Mutating a nanobody against Escherichia coli YgcP

The target is the uncharacterized protein YgcP from Escherichia coli.

Target sequence: MPLLHLLRQNPVIAAVKDNASLQLAIDSECQFISVLYGNICTISNIVKKIKNAGKYAFIHVDLLEGASNKEVVIQFLKLVTEADGIISTKASMLKAARAEGFFCIHRLFIVDSISFHNIDKQVAQSNPDCIEILPGCMPKVLGWVTEKIRQPLIAGGLVCDEEDARNAINAGVVALSTTNTGVWTLAKKLL

Starting nanobody, numbered sequentially along the chain: QVQLVESGGGVVQPGRSLRLSCAASGFTSYRYDDGWYRQAPGKQRELVASISYYGDRTYYADSVKGRFTISRDNSKNTMYLQMNSLKPEDTAVYYCAKDVKPGGEPWEQVWGQGTQVTVSS

In silico complex, binder last:
Amino acid sequence: MPLLHLLRQNPVIAAVKDNASLQLAIDSECQFISVLYGNICTISNIVKKIKNAGKYAFIHVDLLEGASNKEVVIQFLKLVTEADGIISTKASMLKAARAEGFFCIHRLFIVDSISFHNIDKQVAQSNPDCIEILPGCMPKVLGWVTEKIRQPLIAGGLVCDEEDARNAINAGVVALSTTNTGVWTLAKKLL
Amino acid sequence: QVQLVESGGGVVQPGRSLRLSCAASGFTSYRYDDGWYRQAPGKQRELVASISYYGDRTYYADSVKGRFTISRDNSKNTMYLQMNSLKPEDTAVYYCAKDVKPGGEPWEQVWGQGTQVTVSS
Repeated sequence: MPLLHLLRQNPVIAAVKDNASLQLAIDSECQFISVLYGNICTISNIVKKIKNAGKYAFIHVDLLEGASNKEVVIQFLKLVTEADGIISTKASMLKAARAEGFFCIHRLFIVDSISFHNIDKQVAQSNPDCIEILPGCMPKVLGWVTEKIRQPLIAGGLVCDEEDARNAINAGVVALSTTNTGVWTLAKKLL
Repeated sequence: QVQLVESGGGVVQPGRSLRLSCAASGFTSYRYDDGWYRQAPGKQRELVASISYYGDRTYYADSVKGRFTISRDNSKNTMYLQMNSLKPEDTAVYYCAKDVKPGGEPWEQVWGQGTQVTVSS
């Protein structure tokens, strides 16, 4: 089954920042887990726990301690983990991730009109499978982004309750990513 | 507004080949994956193959790997399914589908009418 198809059927990504939230995400109905913590020594075991639970793992490479901002880190992650995808804010890292066969999520912060108008240039450089837009609680902005770009959109950050989640879905995103465990309980209900 | 028309179905003997085409009209430049599905009598519709917008990622169901090839020509808004070494169990109605997302709306799938493929001796 293609990963994008699975993501659309399982539209809540559990974003985890520590081992405690990782265990909660593994025990949840969420099928996708984004790892927002760890270091080069621990990342293999973190991903192994996710894969052993029959779930899909994304690594936010920019947040990986001990890893440089060099593209060789992607080759390292391909060698030592069974992660399904890579999240980054950097187009060069995502180009490398795509070359290694990872699912690629380009994470973008929309903080002003300049960042909004630069989306298409950044996306052209990375050619990602999905774009994650932060903050994810502004459905009008999400709607503008879906009109500007053709790639599938993930709402990230500040998705704090069912209203935020449903507003993002109605604005046209294919999935949402959140650290909020209350929203994780919606994993089977949002479709 | 997006409309899909399948063609290329027919009746063939086991071991033969068919090529299905899916011609799209309307606005179709979304970067979502597109695919071929099939539905045999009394069964659920299943994904057979999918392809990314640029054609650099493909998926095949295990039952068709090595026999079927999906491709696309974006300049013609057309997607193809080359079906080789056909078997009686490939008998089904074949549908193409495209994911579309009008701005500010939930995504949706658009389907063609389907084309019958029958493999029998």

Every structure and outcome here is a computed prediction, not a measurement.

Round 1 tries Y30S+R31D+G103P. In the binder's CDR1, Y30 rests on target R150, while R31 lies against R150 and Q151 and pairs backbones with R150. G103 in CDR3 grazes target T146 and E147. The predicted effect is inconsequential, so the starting design remains the running best. D31 keeps the backbone pairing and adds a salt bridge to R150, but S30 hardly reaches that arginine and P103 makes no lasting contact. The favorable charge pair may be offset by lost packing.

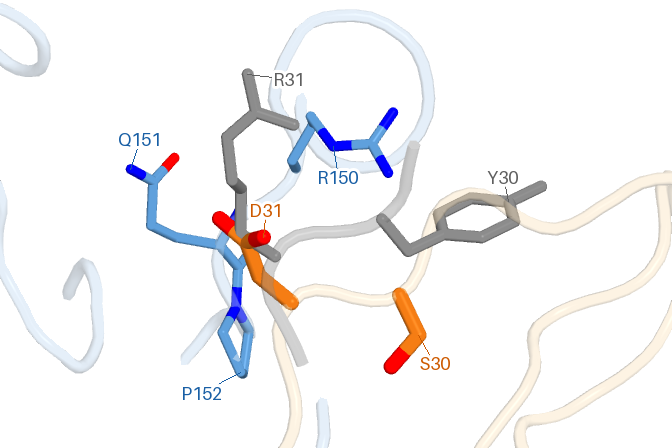
R31D and Y30S beside target R150, Q151 and P152, with old side chains gray, new ones orange and target residues blue. Each close-up shows one of several predicted models, with close polar atoms joined by dashes; some don't hold up in repeat predictions, and the text doesn't count them.

Round 2 tries Y59W+P102R. Y59 in CDR2 covers target M1 and P2 and hydrogen bonds to the M1 backbone, while P102 in CDR3 has no regular partner. This variant is predicted to bind more tightly than the running best, and both mutations carry forward. W59 gives up the hydrogen bond but still covers M1 and P2, where a larger ring plausibly suits the nonpolar side chains. R102 finds no partner, which makes W59 the likelier cause, though the two are not tested separately.

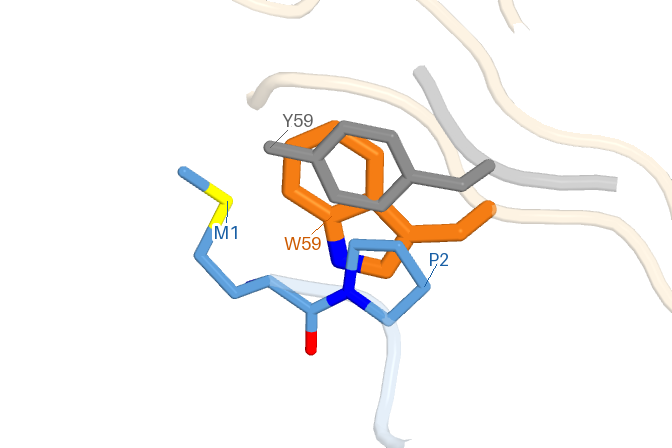
Y59W beside target M1 and P2.

Round 3 tries Y30S+D33E+Y53W. Binder Y30 rests on target R150, D33 in CDR1 sits against target L4, and Y53 in CDR2 makes no consistent contact. Predicted recognition of the target improves, and this becomes the running best. The pose shifts: W53 now lies against R150, S30 lets go of it, and E33 stays on L4. Binder D56 and R57 also gain hydrogen bonds to target N127. Tryptophan offers arginine a broad face to lean on, so moving that job to position 53 may help, but the credit belongs to the set.

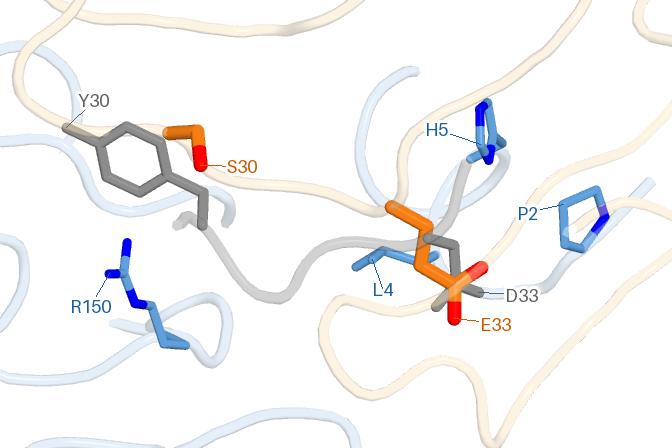
D33E and Y30S with target P2, L4, H5 and R150.

Round 4 tries S29H+W59Y+Q109Y. S29 in CDR1 brushes target E147, W59 covers M1 and P2, and Q109 in CDR3 just reaches target R8. The result is a loss of predicted affinity, and the mutations are dropped. H29 and Y109 settle more fully against E147 and R8, and Y59 recovers its hydrogen bond to M1. Extra contacts need not make a better design, and here they may fail to repay the loss of the larger ring at 59.

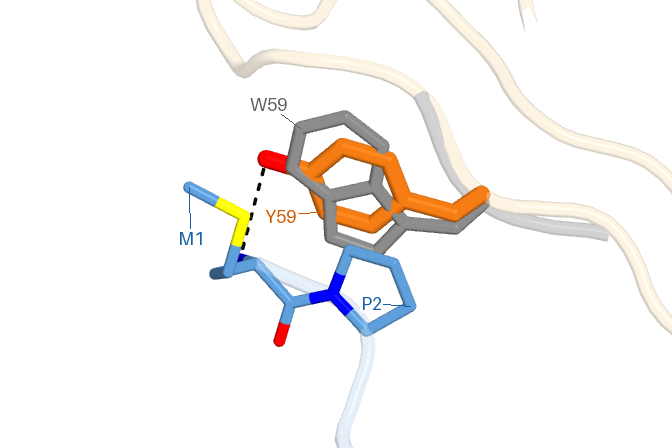
W59Y next to target M1 and P2.

Round 5 tries Y54D+W59Y, both in CDR2. Y54 skims target R150 and Q151, and W59 sits on the target's N-terminus. Modelled binding strength seems far lower than for the running best, which stays. No reliable pose emerges, so contacts cannot explain the result. Swapping a ring at the interface edge for a charge that prefers water could compound any cost of W59Y.

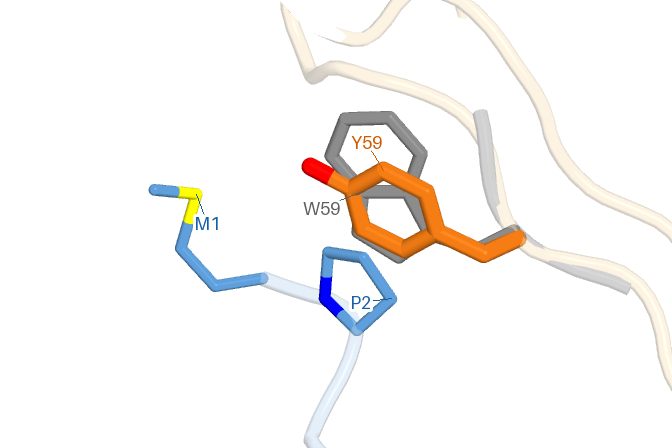
The W59Y mutation with target M1 and P2.

Round 6 tries E33M+R57K+W59I. Binder E33 touches target L4, and W59 touches M1 and P2. R57 in CDR2 lies along target R98 and D129, forming a salt bridge with D129 and a hydrogen bond to the N127 backbone. The computed verdict is strongly detrimental, and nothing is kept. The binder cannot be placed with any certainty. An acid, a guanidinium group and an aromatic ring disappear together, so no single change can be blamed.

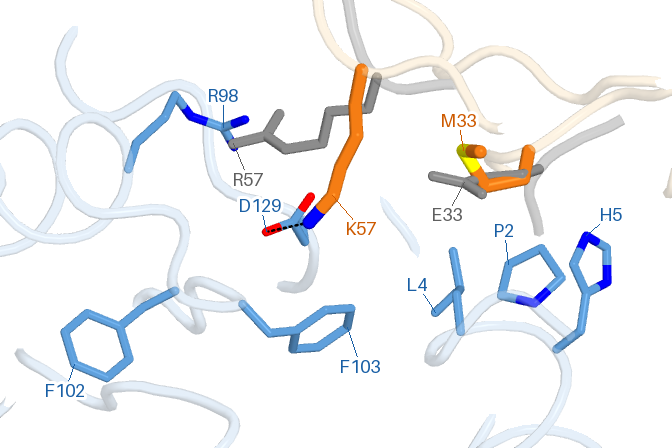
R57K and E33M among target L4, H5, R98, F102 and D129.

Round 7 tries R57K+W59Y, again changing the binder's partners for target D129 and for M1 and P2. The variant is expected to bind less tightly than the running best and is set aside. K57 keeps the D129 salt bridge but not the arginine's packing or backbone hydrogen bond, and neighboring D56 loses its salt bridge to target R98. Y59 still covers M1 and P2. Arginine's flat, hydrogen-bonding head may matter beyond its charge, although W59Y could also account for the decline.

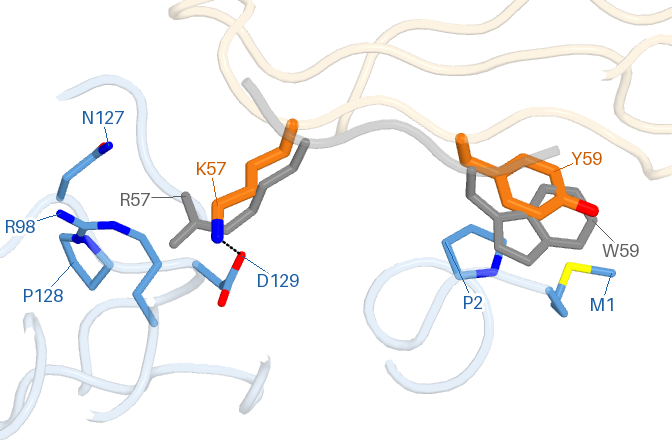
R57K and W59Y with target M1, P2, R98, N127 and D129.

Round 8 tries Y32E+E33S+W53V. Y32 in CDR1 nestles against target L4 and V174, E33 also meets L4, and W53 leans on R150. Predicted recognition is far poorer than in the running best, which is retained. There is no trustworthy pose to inspect. Glutamate is probably a poor match for leucine and valine, and the other mutations shrink side chains that were touching the target.

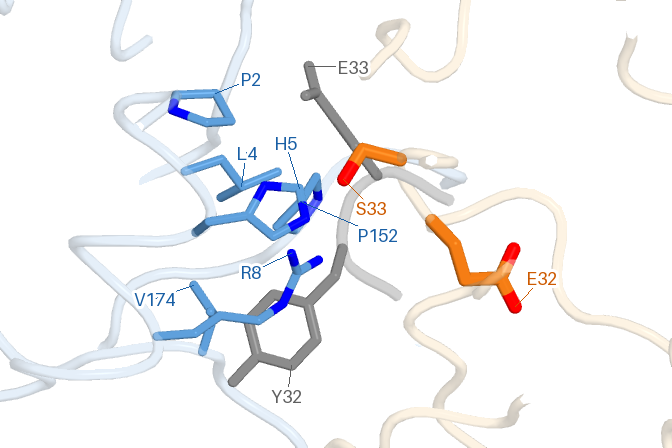
Y32E and E33S near target L4, H5, R8, P152 and V174.

Round 9 tries W53Y+Y54N+W59Y. These CDR2 rings respectively lean on target R150, skim R150 and Q151, and cover M1 and P2. Predicted affinity falls, so the running best stands. In a shifted pose, Y53 hydrogen bonds to R150, N54 to N127 and Y59 to the M1 backbone. Such bonds must compete with water, and they may be worth less here than the aromatic surface given up.

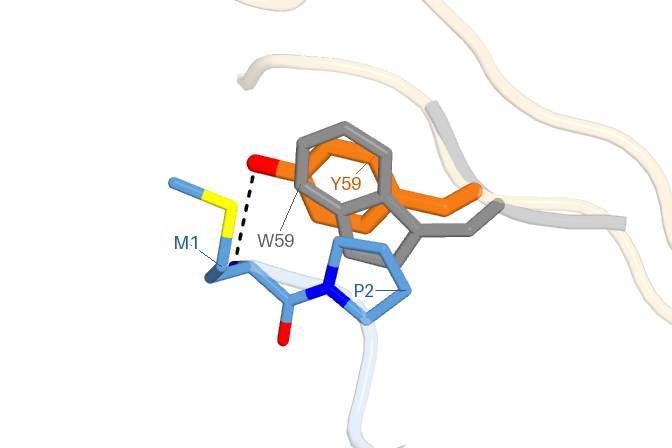
W59Y against target M1 and P2.

Round 10 tries W53Y+W59Y, replacing the tryptophans on target R150 and on M1 and P2 while leaving Y54 alone. Predicted binding is probably weaker than for the running best, and the pair is not adopted. Both tyrosines keep those partners, and Y53 adds a hydrogen bond to R150, while binder R57 loses its bond to the N127 backbone. This tentatively favors tryptophan at one or both positions.

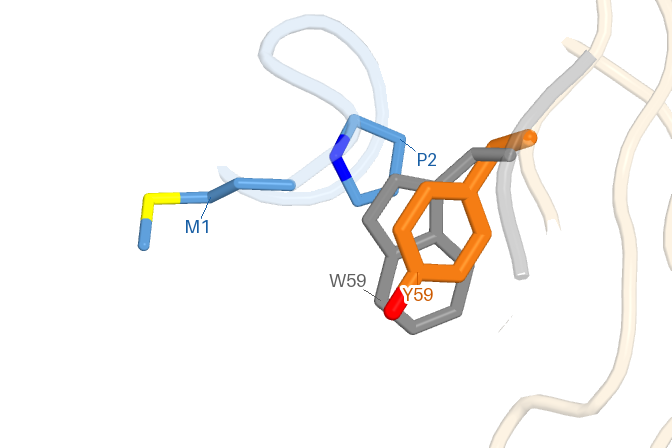
Target M1 and P2 alongside W59Y.

Round 11 tries D56E+D99Q. D56 in CDR2 forms a salt bridge with target R98 and a hydrogen bond with N127, while D99 in CDR3 lightly touches target R8. The change is predicted to be severely detrimental and is discarded. The pose is too uncertain to assign new contacts. Glutamate keeps the charge but may be too long for the R98 and N127 site, or the loss of an acid near R8 may be responsible.

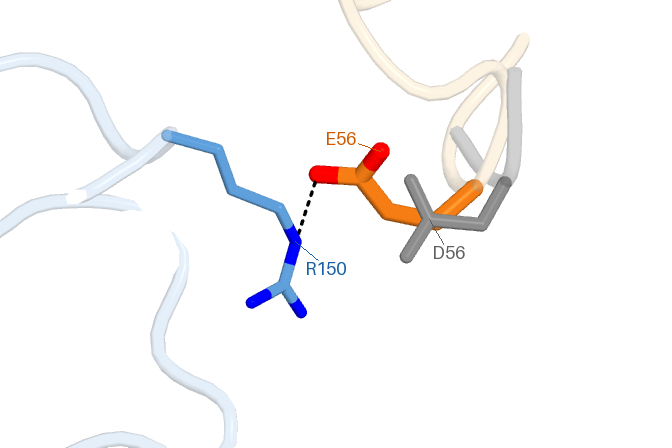
D56E with target R150, the old binder laid onto the new pose.

Round 12 tries S29N+W59Y. Binder S29 brushes target E147, and W59 covers M1 and P2. In the prediction, this variant probably binds less tightly, leaving the running best unchanged. The pose shifts so that N29 and R31 engage target R150, while W53 loses it and D56 loses its hydrogen bond to N127. Y59 again bonds to the M1 backbone. The CDR1 gains may come at CDR2's expense, but W59Y alone could explain the outcome.

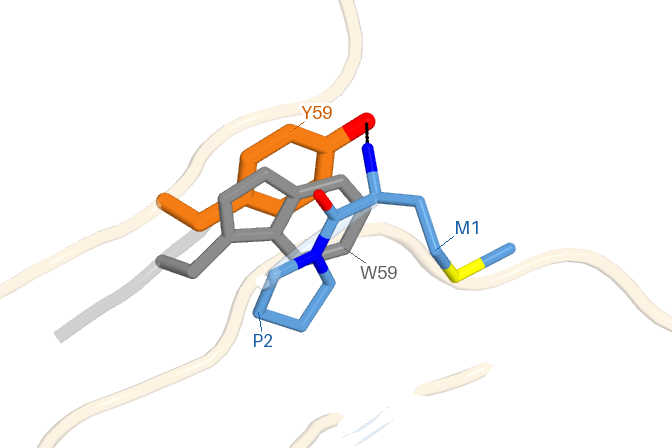
W59Y at target residues M1 and P2.

Round 13 tries E33Y+Q109D. Binder E33 sits against target L4, and Q109 just reaches R8. Modelled recognition is about equal to that of the running best, so neither mutation is kept. Y33 spans target L4 and H5 and hydrogen bonds to D129, and D109 forms a salt bridge with R8. The pose also moves, changing binder R31's backbone partners and breaking the bond from R57 to target N127, so gains and losses may cancel.

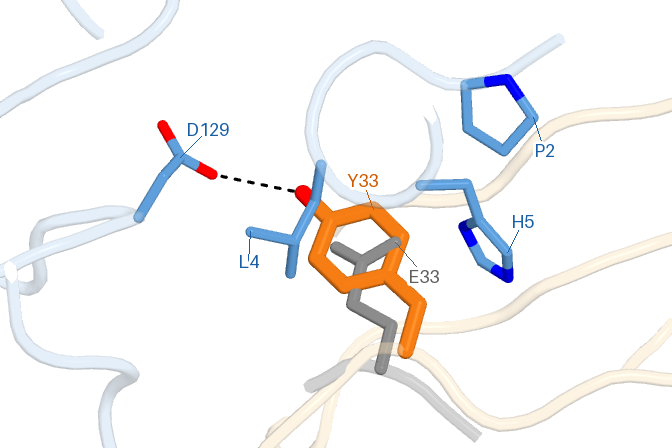
E33Y with target P2, L4, H5 and D129.

Round 14 tries S29Y+S50Q. Both serines make only glancing contact, S29 with target E147 and S50, in CDR2, with target P2 and H5. The outcome is a probable loss of predicted affinity, and the running best holds. Y29 now presses on E147 and Q50 on P2, but binder R57 loses its packing against D129 and its bond to N127. The added bulk may nudge CDR2 out of place.

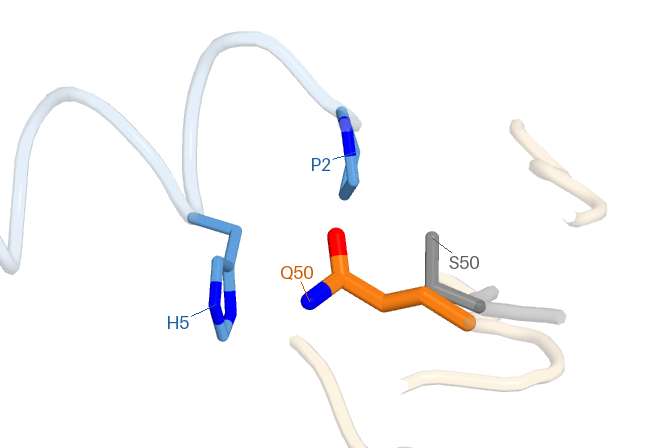
S50Q beside target P2 and H5.

Round 15 tries R31N+K101R. In the running best, R31 hydrogen bonds to the backbone of target G172 and V173 and rests on V174, while K101 in CDR3 has no stable contact. Predicted binding strength is higher, and both mutations are kept. The pose shifts and N31 only grazes R150. R101 now hydrogen bonds to the backbone of target T146, I149 and Q151 and lies against T146 and G172, while binder G104 bonds to T146 through its backbone. Arginine can reach several backbone carbonyls at once, which likely suits this helix end and the following loop. Binder R31 reached the same area in rounds 9 and 13, so shortening it may remove a competitor, though neither mutation is tested alone.

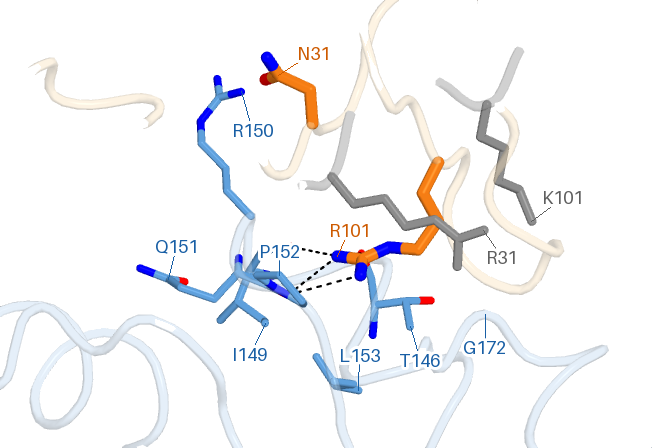
K101R and R31N with target T146, I149, R150, Q151 and G172, the old binder laid onto the new pose.

The best design overall is Y30S+R31N+D33E+Y53W+Y59W+K101R+P102R. It is predicted to bind far better than the start, with moderate confidence in the modelled interface.

Final sequence: QVQLVESGGGVVQPGRSLRLSCAASGFTSSNYEDGWYRQAPGKQRELVASISWYGDRTWYADSVKGRFTISRDNSKNTMYLQMNSLKPEDTAVYYCAKDVRRGGEPWEQVWGQGTQVTVSS

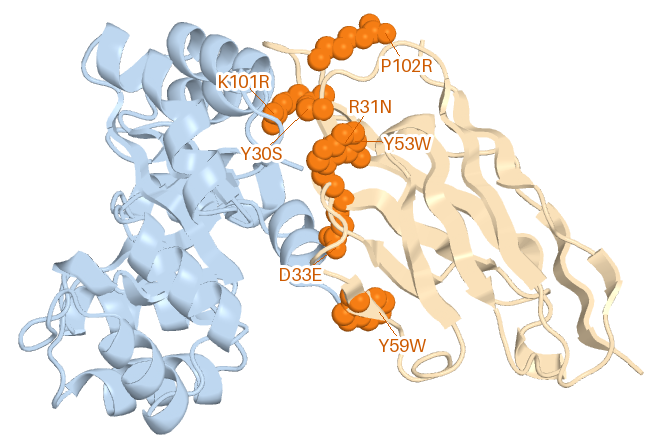
The whole final complex, with the target pale blue, the binder pale orange and side chains that differ from the start as orange spheres.

For this face of YgcP, the predictions favor large aromatic side chains at binder position 59, over target M1 and P2, and at 53, against target R150. Every variant that gives up W59 fares worse or probably worse, though always alongside other mutations. They also favor binder D56 and R57 paired with target R98 and D129, and an arginine at 101 bonding to the backbone of target T146, I149 and Q151, accompanied by a shorter residue at 31. Supporting contacts come from binder Y32 on target Q151 and P152, D99 and W107 around target R8, and framework Y37 and L47 around target H5.

The same predictions argue against combinations that put acids in place of the rings at 32 or 54, add bulk at 29 and 50, or include the seemingly conservative D56E or R57K. A new hydrogen bond or salt bridge is often not enough, and the favored designs keep both the aromatic packing and the CDR2 charge pairs.